# Reviewing a minibinder against an archaeal bis(5'-nucleosyl)-tetraphosphatase

This site poses a problem of mixed chemistry. Its strands and loops present aromatic rings among lysines and glutamates, so a binder has to cover greasy surface while accommodating both signs of charge and exposed backbone groups. The target was the asymmetrical bis(5'-nucleosyl)-tetraphosphatase of a Thermoproteota archaeon, possibly just one domain of it. All structures and binding changes described here were predicted by computation, and none was measured.

Target sequence: MIEERSAGAIIFKIENKKPYYLLLKGKYKSEYWEFPKGLIEKDEEPKQTALREIKEETGLEDIEIIDGYNEKVTYFYKKGSEVVHKEVILLLAKAKNENVKISYEHANYKWADFEEARKLLRENLRRALEKAHEFILERFLTQRNLLDFSAPSGI

Starting binder, 68 residues: NEEEEGNLLIVEIDVDEIKDEEARKEMMEIVAEMMLEMPDGKITPEAKRELQAKLRKIVEKFIAEYDQ

Co-folded model of the target and the binder:
Amino acid sequence: MIEERSAGAIIFKIENKKPYYLLLKGKYKSEYWEFPKGLIEKDEEPKQTALREIKEETGLEDIEIIDGYNEKVTYFYKKGSEVVHKEVILLLAKAKNENVKISYEHANYKWADFEEARKLLRENLRRALEKAHEFILERFLTQRNLLDFSAPSGI
Amino acid sequence: NEEEEGNLLIVEIDVDEIKDEEARKEMMEIVAEMMLEMPDGKITPEAKRELQAKLRKIVEKFIAEYDQ
Repeated sequence: MIEERSAGAIIFKIENKKPYYLLLKGKYKSEYWEFPKGLIEKDEEPKQTALREIKEETGLEDIEIIDGYNEKVTYFYKKGSEVVHKEVILLLAKAKNENVKISYEHANYKWADFEEARKLLRENLRRALEKAHEFILERFLTQRNLLDFSAPSGI
Repeated sequence: NEEEEGNLLIVEIDVDEIKDEEARKEMMEIVAEMMLEMPDGKITPEAKRELQAKLRKIVEKFIAEYDQ
């Protein structure tokens, strides 16, 4: 059995007080939408891999990795006559620039809101998204955090 | 680009929660054996339940051997 380790990120932006998530779709009749990710190269840490693969797959730079979120997703997939056991380390990243230029390996991308992203993702990716969504709501979009940003000093 | 996308057969089972190395190896062998017999595309609910039942039996076997 082949073992594979990848790293990537759930990339989000906030528009009109709502988070939107970047999803990629493969080039050939893919039923799966996924997050940007790629194989961890020798001597890379997961964060280095994620940033490199984001740039390669989406053209996005100036990505802010958000501390406090790290999820591991595991699954098996069939590749010809072999089975691969896959581990993906997912970080959380805030996009400062939303001008996506997908690689030729992907047929499409979209910025999906939470409900749309939940419908498009398979179970383990959906669960990782749900945890990220809760994290984002608490960190960036609570009513207190919005008011504190605009409130007088001293609160 | 090193991953094939599209109608891949994907099985979302986390065997890494099993700490016993022989049990984990046996579970991975069963997953691989069954997946090689499955068609490409989404796993059916019936096939997933059958796989989970076989994996559960492996866990129970190792627990029974440990307890004597």

The binder began with a long loop that formed backbone hydrogen bonds with target Phe76 and Lys78. Its first helix lay against target Phe76 and Val83, and its second offered a salt bridge to target Glu123. Each trial made replacements in the baseline, meaning the best design up to that point.

## Trial 1: E5M and M38E

The E5M/M38E variant was predicted to bind far more weakly than the baseline, and no reliable pose emerged. Both positions lay in binder loops: Glu5 had only grazed target Tyr28 and Ser30, while Met38 had hydrogen-bonded through its backbone to target Lys78. Glutamate can make that same backbone bond, so the old contacts did not explain the loss.

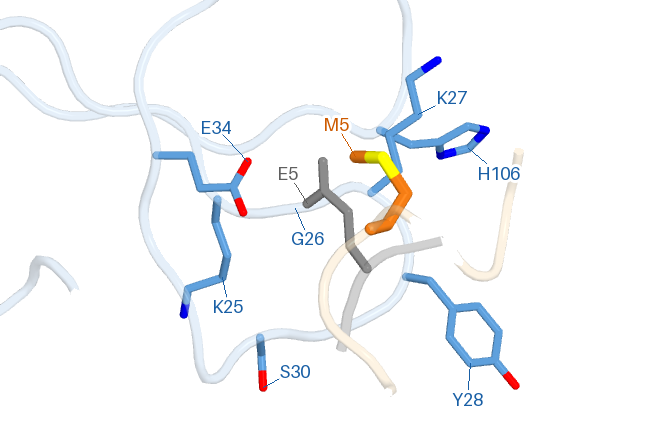
E5M near target Lys27, Tyr28 and Ser30, with the old side chain gray, the new one orange and target residues blue. Here and below, any dashes link polar atoms that lie close in one sampled model; the text goes by what most predictions agree on, which may be fewer bonds.

## Trial 2: A32G and K42E

Against the target, A32G with K42E performed on par with the baseline in the prediction, and the pair was not kept. In the binder's first helix, Ala32 had rested on target Val83, whereas glycine only brushed Val83 and Met1. The loop replacement K42E gave up a faint touch on target Glu31 and Tyr32.

Elsewhere, binder Met35 lost its backbone bond to target Lys78, but binder Ile13 reached target Phe76 and binder Arg56 paired with target Glu123. These gains and losses may have cancelled.

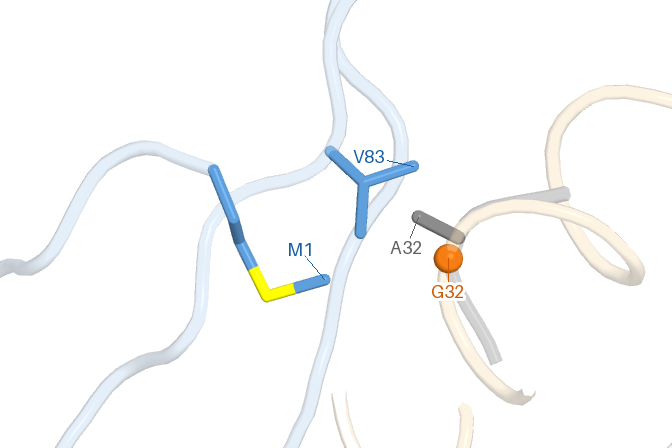
A32G beside target Met1 and Val83.

## Trial 3: D14Y and M38F

Versus the baseline, D14Y with M38F was expected to bind far worse. Binder Asp14 had made only glancing contact with target Thr74, and binder Met38 had supplied its backbone bond to target Lys78. Two aromatic rings might have been awkward for these loops to accommodate, but without a dependable pose the cause remained open.

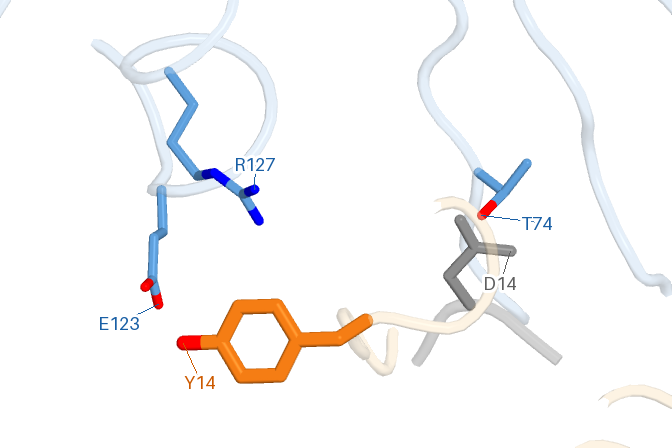
D14Y with target Thr74, Glu123 and Arg127.

## Trial 4: M35R, L36M and K48W

Predicted binding fell far below the baseline with M35R, L36M and K48W, and the variant could not be placed with confidence. In the binder's first helix, Met35 had covered target Phe76, Tyr77 and Val83, while Leu36 lay against target Ser81, Glu82 and Val83. Lys48, in its second helix, had paired with target Glu123.

Arginine put a charge where a hydrophobic side chain had fitted, close to target Lys78, and tryptophan could not form the old salt bridge. Either could have contributed.

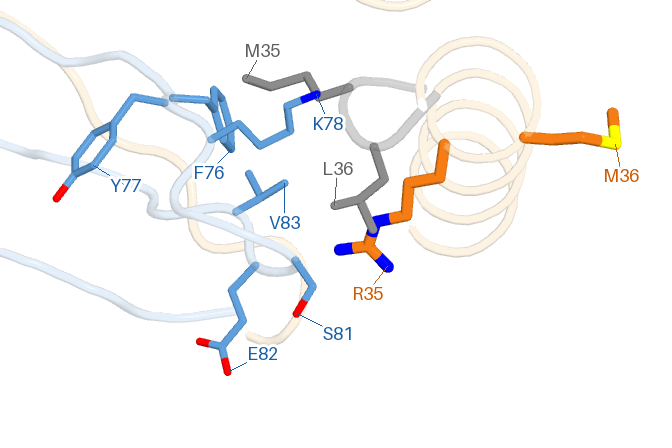
M35R and L36M, with the variant laid onto the earlier design's pose, near target Phe76, Tyr77, Lys78 and Val83.

## Trial 5: L8P and M28K

The L8P/M28K variant was modelled as a better binder and became the baseline. Lys28, in the binder's first helix, preserved methionine's packing against target Met1, Phe76 and His85 and added a salt bridge to target Glu3. Lysine suits such a border because its hydrocarbon stem can lie on rings while its tip reaches an acid.

Binder Pro8 retained the backbone bond to target Tyr32 and may have stiffened the loop, although leucine's packing on target Tyr77 was lost. So was the backbone bond from binder Met35 to target Lys78. Neither replacement was tested alone.

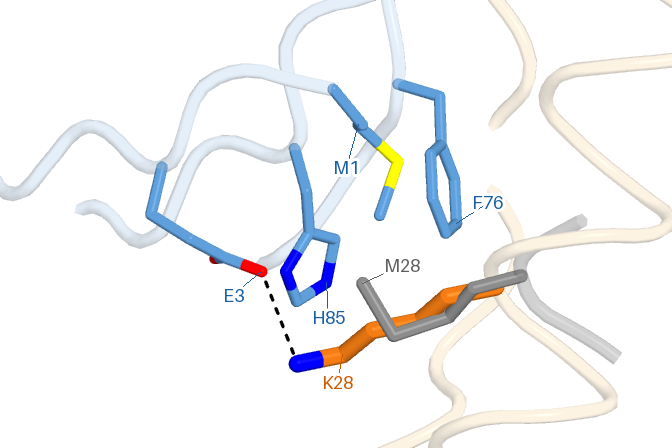
M28K among target Met1, Glu3, Phe76 and His85.

## Trial 6: E3P and M38T

Compared with this baseline, E3P with M38T gave weaker predicted binding. Binder Glu3 had skimmed target Tyr28, and proline instead settled against target Lys29. Binder Thr38 kept the backbone bond to target Lys78, which binder Met35 now also bonded to and packed against. Binder Leu36 lost touch with target Ser81, but the contacts as a whole offered no clear reason for the decline.

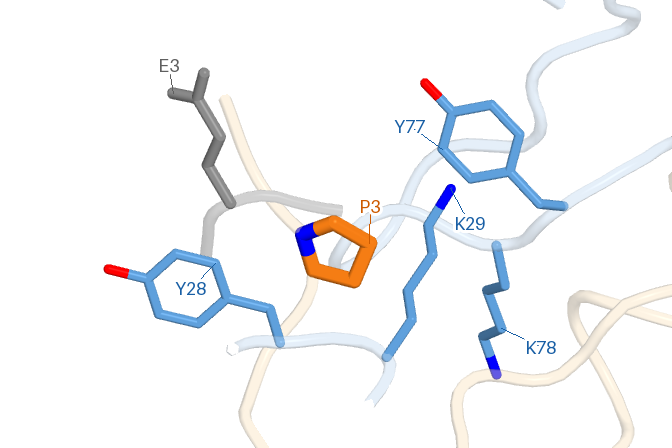
E3P, with the old binder laid onto the new pose, near target Tyr28 and Lys29.

## Trial 7: D16S and M35E

Against the target, the D16S/M35E variant was predicted to perform far worse than the baseline, and it adopted a different pose. Binder Asp16 had formed a salt bridge with target Lys72, despite sitting near target Glu87; serine merely brushed target Arg127. Binder Glu35 made no lasting contact, abandoning methionine's place on target Phe76, Tyr77 and Val83. Burying a carboxylate there would be costly, which may have combined with the missing salt bridge to displace the binder.

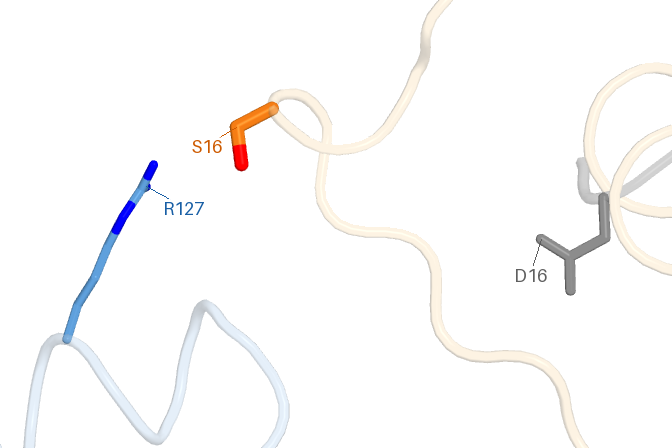
D16S, with the old binder laid onto the new pose, near target Arg127.

## Trial 8: A32E, I43V and E65K

Versus the baseline, A32E with I43V and E65K was computed to bind better, and all three were carried forward. Binder Glu32 kept alanine's contact with target Val83, extended it to Met1 and hydrogen-bonded to the Met1 backbone. Its length apparently let it pack and still reach a polar partner. Binder positions 43, in a loop, and 65, in the second helix, had no stable target contact before or after, though indirect effects were possible.

Far along the chain, binder Glu3 now lay against target Gly38 and Leu39 and bonded to the Leu39 backbone. This anchoring of the N-terminal tail may also have helped.

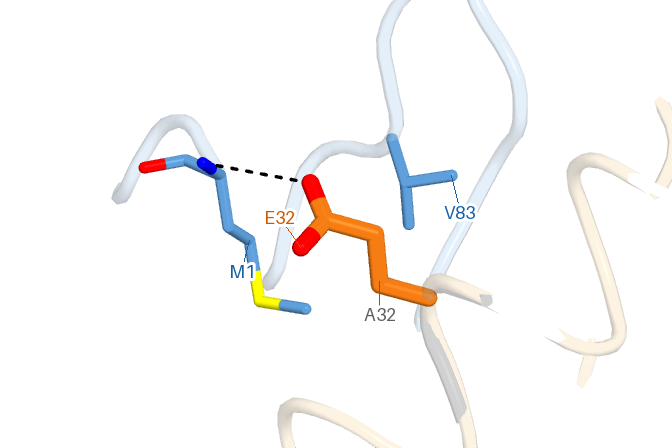
A32E beside target Met1 and Val83.

## Trial 9: E3Q and G6L

The E3Q/G6L variant bound more weakly than the baseline in the model. Besides its contacts with target Gly38 and Leu39, binder Glu3 had hydrogen-bonded to target Ser6 and paired with target Lys86. Binder Gly6 had made backbone bonds with target Lys27, Tyr28 and Ser30.

Neither new residue held a contact, and binder Glu4 lost its salt bridge to target Lys37. The tail plausibly needed the acid's charge, glycine's small size and flexibility, or both.

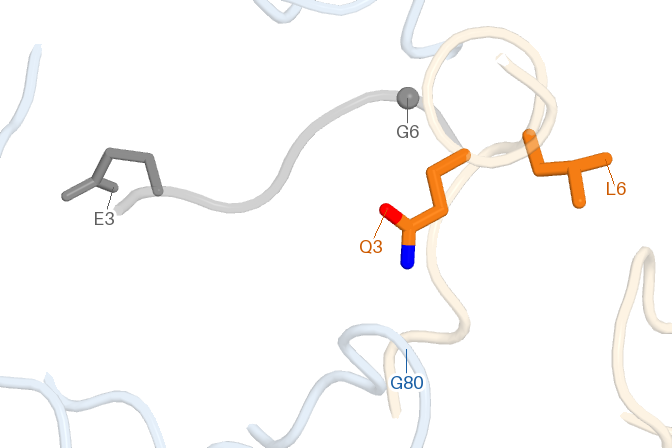
E3Q and G6L, with the old binder laid onto the new pose, near target Gly80.

## Trial 10: E3A, E4F and V11H

With E3A, E4F and V11H, predicted performance was far below the baseline and the pose shifted. Binder Ala3 only grazed target Gly26 and Tyr28. Binder Glu4 had paired with target Lys37 and Lys86, bonded to Tyr75 and packed against Tyr75 and Tyr77; phenylalanine moved to target Lys27 and Tyr28. Binder His11 lay against target Arg122 and Glu123, without valine's backbone pairing to Phe76.

Binder Glu2 took over several of the contacts Glu3 had made, suggesting that the loop had slipped out of register and that this spot attracted an acid.

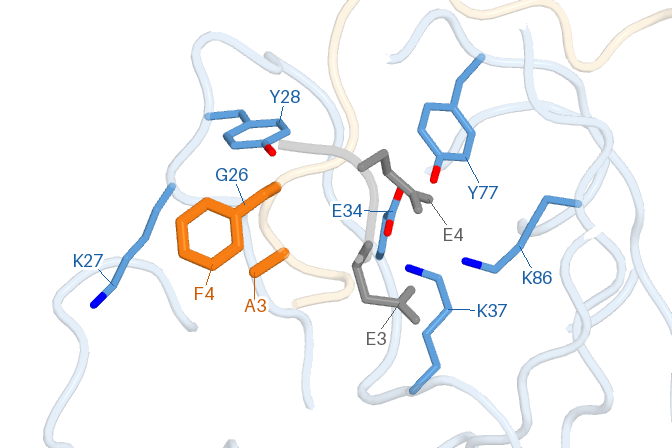
E4F and E3A with target Lys27, Tyr28, Lys37, Tyr77 and Lys86.

## Trial 11: E2S, E3P and I10V

Against the target, E2S with E3P and I10V was expected to perform worse than the baseline. Binder Ser2 lost glutamate's salt bridge to target Lys79, and Pro3 kept none of Glu3's contacts. The bonds from binder Glu4 to target Lys86 and from binder Gly6 to target Lys27 also disappeared. Binder Val10 still packed against target Tyr32, Tyr75 and Arg122, as isoleucine had, so the loosened tail seemed the likelier cause.

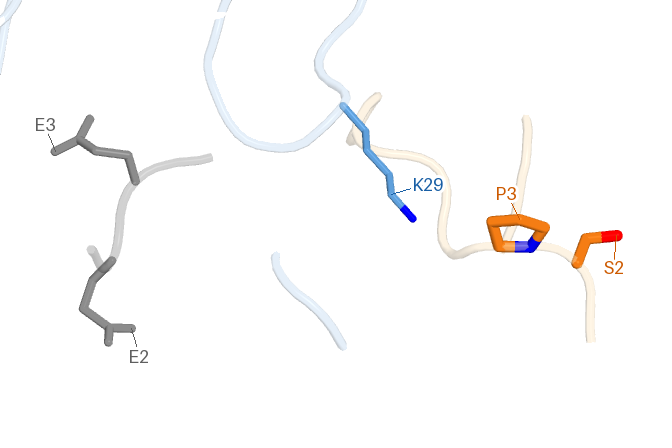
E3P and E2S, with the old binder laid onto the new pose, near target Lys29.

## Trial 12: E2Q, E5R and V31R

Versus the baseline, E2Q with E5R and V31R was predicted to bind far worse, and no trustworthy pose was found. Binder Glu2 had paired with target Lys79, and binder Glu5 had rested on target Tyr28. Val31, in the binder's first helix, had packed against target Phe76. The replacements made the tail less acidic near several target lysines and put a bulky charge on a hydrophobic contact. Their separate costs were unknown.

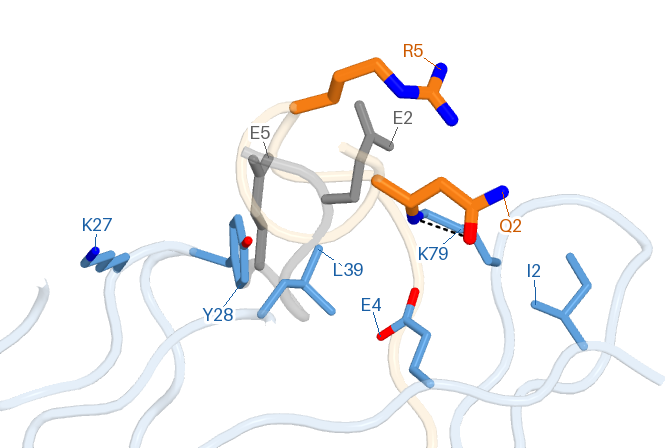
E2Q and E5R with target Lys27, Tyr28 and Lys79.

## Trial 13: E5Y and K28Y

The E5Y/K28Y variant came out far weaker than the baseline in predicted binding. Binder Tyr5 packed against target Tyr28 much as glutamate had. Binder Tyr28 stayed on target Phe76 and His85, but lost lysine's contact with target Met1 and its salt bridge to target Glu3. In the tail, binder Glu3 released target Gly38 and Leu39. The added rings apparently did not make up for the lost polar interactions.

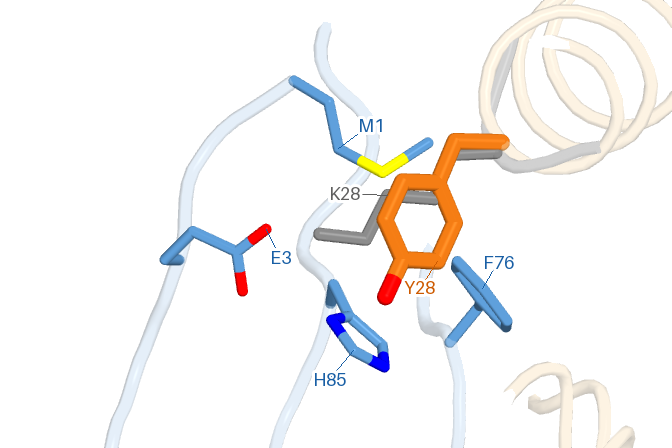
K28Y among target Met1, Glu3, Phe76 and His85.

## Trial 14: E12R, E32R and K48Y

In the prediction, E12R, E32R and K48Y together performed far worse than the baseline, with a shifted pose. Binder Glu12 had packed along target Arg122, Glu123 and Asn124 and bonded to the backbone of the latter two, despite sharing Glu123's charge. Arginine gained a salt bridge to Glu123 but lost those bonds and approached the positive target Arg127.

Binder Arg32 kept its packing but lost the bond to target Met1. Binder Lys48 by now only brushed target Tyr32, and tyrosine made no stable contact. Binder Glu3 again lost its anchorage. The glutamates' bonds to target backbone may have been worth more than the new charge pair.

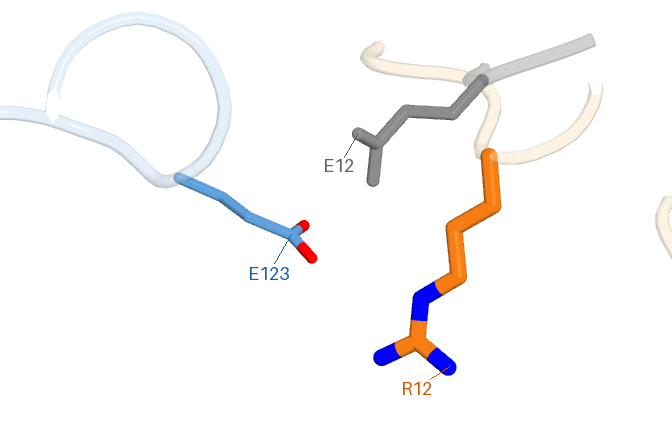
E12R, with the old binder laid onto the new pose, beside target Glu123.

## Trial 15: L9M, K28W and M35E

Versus the baseline, L9M with K28W and M35E was modelled to bind far worse, in a different pose. Binder Met9 only grazed target Lys29, without leucine's backbone pairing to Lys78. Binder Trp28 lay on target Thr74, away from lysine's former partners. Binder Glu35 left the hydrophobic patch for a salt bridge with target Lys72, close to target Glu87. As in trial 7, this suggested that the patch was a poor home for a charge, although other replacements again shared in the result.

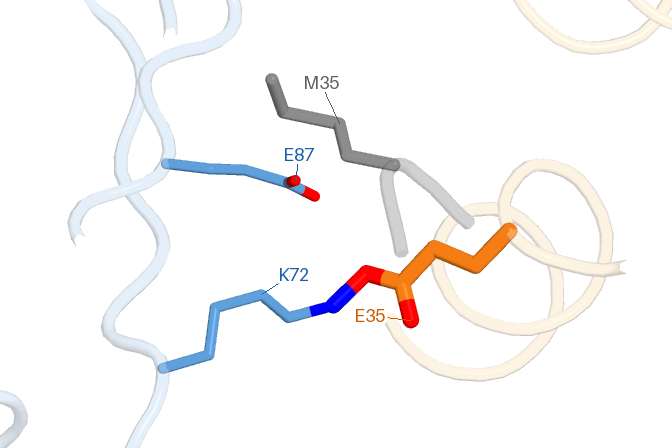
M35E, with the old binder laid onto the new pose, near target Lys72 and Glu87.

## Trial 16: E2Q, D14A and K48R

The E2Q/D14A/K48R variant was predicted to bind far less tightly than the baseline. Binder Gln2 traded the salt bridge with target Lys79 for a faint touch on Lys37. Binder Ala14 could not make the hydrogen bond that Asp14 now had with target Thr74, and binder Arg48 lost lysine's marginal contact.

Binder Leu9 gained packing on target Lys78 and binder Glu12 paired with target Arg122, but binder Glu3 came away from target Gly38 and Leu39. Removing two acids may have unsettled the whole loop.

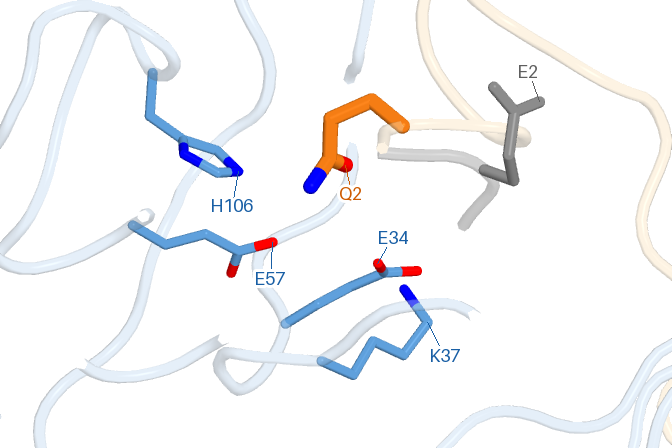
E2Q, with the old binder laid onto the new pose, near target Glu34 and Lys37.

## Trial 17: E3S, P8V and E12N

Against the target, E3S with P8V and E12N was computed to perform far worse than the baseline. Binder Ser3 held none of glutamate's contacts, and binder Glu4 lost target Lys37. Binder Val8 still touched target Tyr77, but gave up proline's packing and backbone bond with Tyr32. Binder Asn12 bonded to and packed against target Asn124 alone. Relieving the repulsion from target Glu123 apparently could not offset these losses along the loop.

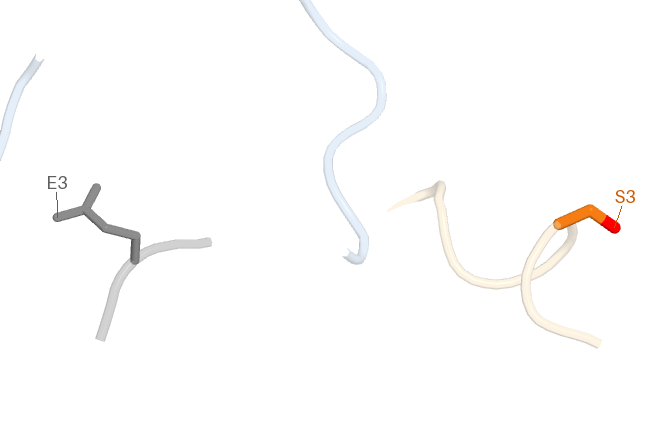
E3S, with the old binder laid onto the new pose and no target residue close enough to be drawn.

## The final design

The best design came from trial 8 and carried L8P, M28K, A32E, I43V and E65K. It was predicted to bind far better than the start, with a confidently modelled interface.

Final binder: NEEEEGNPLIVEIDVDEIKDEEARKEMKEIVEEMMLEMPDGKVTPEAKRELQAKLRKIVEKFIAKYDQ

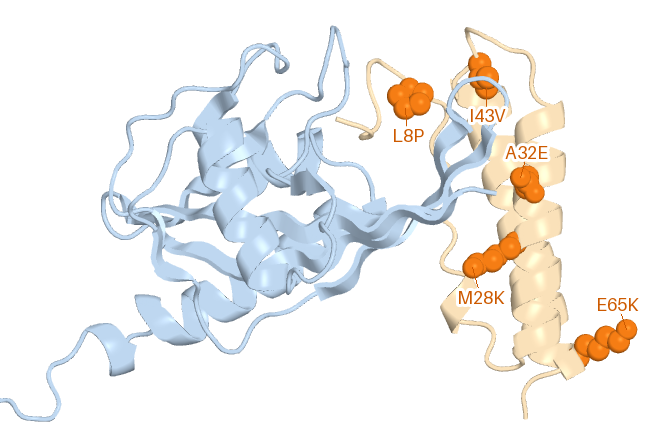
The whole final complex, with the target pale blue, the binder pale orange and side chains that differ from the start as orange spheres.

## What this target wants

The predictions favored an acidic, extended N-terminal loop. Binder Glu2, Glu3 and Glu4 met target Lys79, Lys86 and Lys37, while Gly6 and Pro8 bonded through their backbones to the target loop spanning Lys27 to Tyr32. Binder Leu9 and Val11 paired with the target strand at Lys78 and Phe76. Further along, binder Glu12 held the backbone of target Glu123 and Asn124, and binder Asp14 and Asp16 engaged target Thr74 and Lys72.

Around target Phe76 and Val83, the models favored hydrophobic side chains: binder Ile13, Val15, Val31, Met35 and Leu36. At the rim they favored long side chains with charged tips, with binder Lys28 reaching target Glu3 and binder Glu32 reaching the backbone of target Met1.

The changes to avoid, on these predictions, were stripping acids from the loop, putting charges at binder positions 31 or 35, and placing aromatic rings at position 28. Every variant that replaced binder Met38 also fared worse, for no clear reason. All replacements were tested in combination, so these preferences remain inferences about individual positions.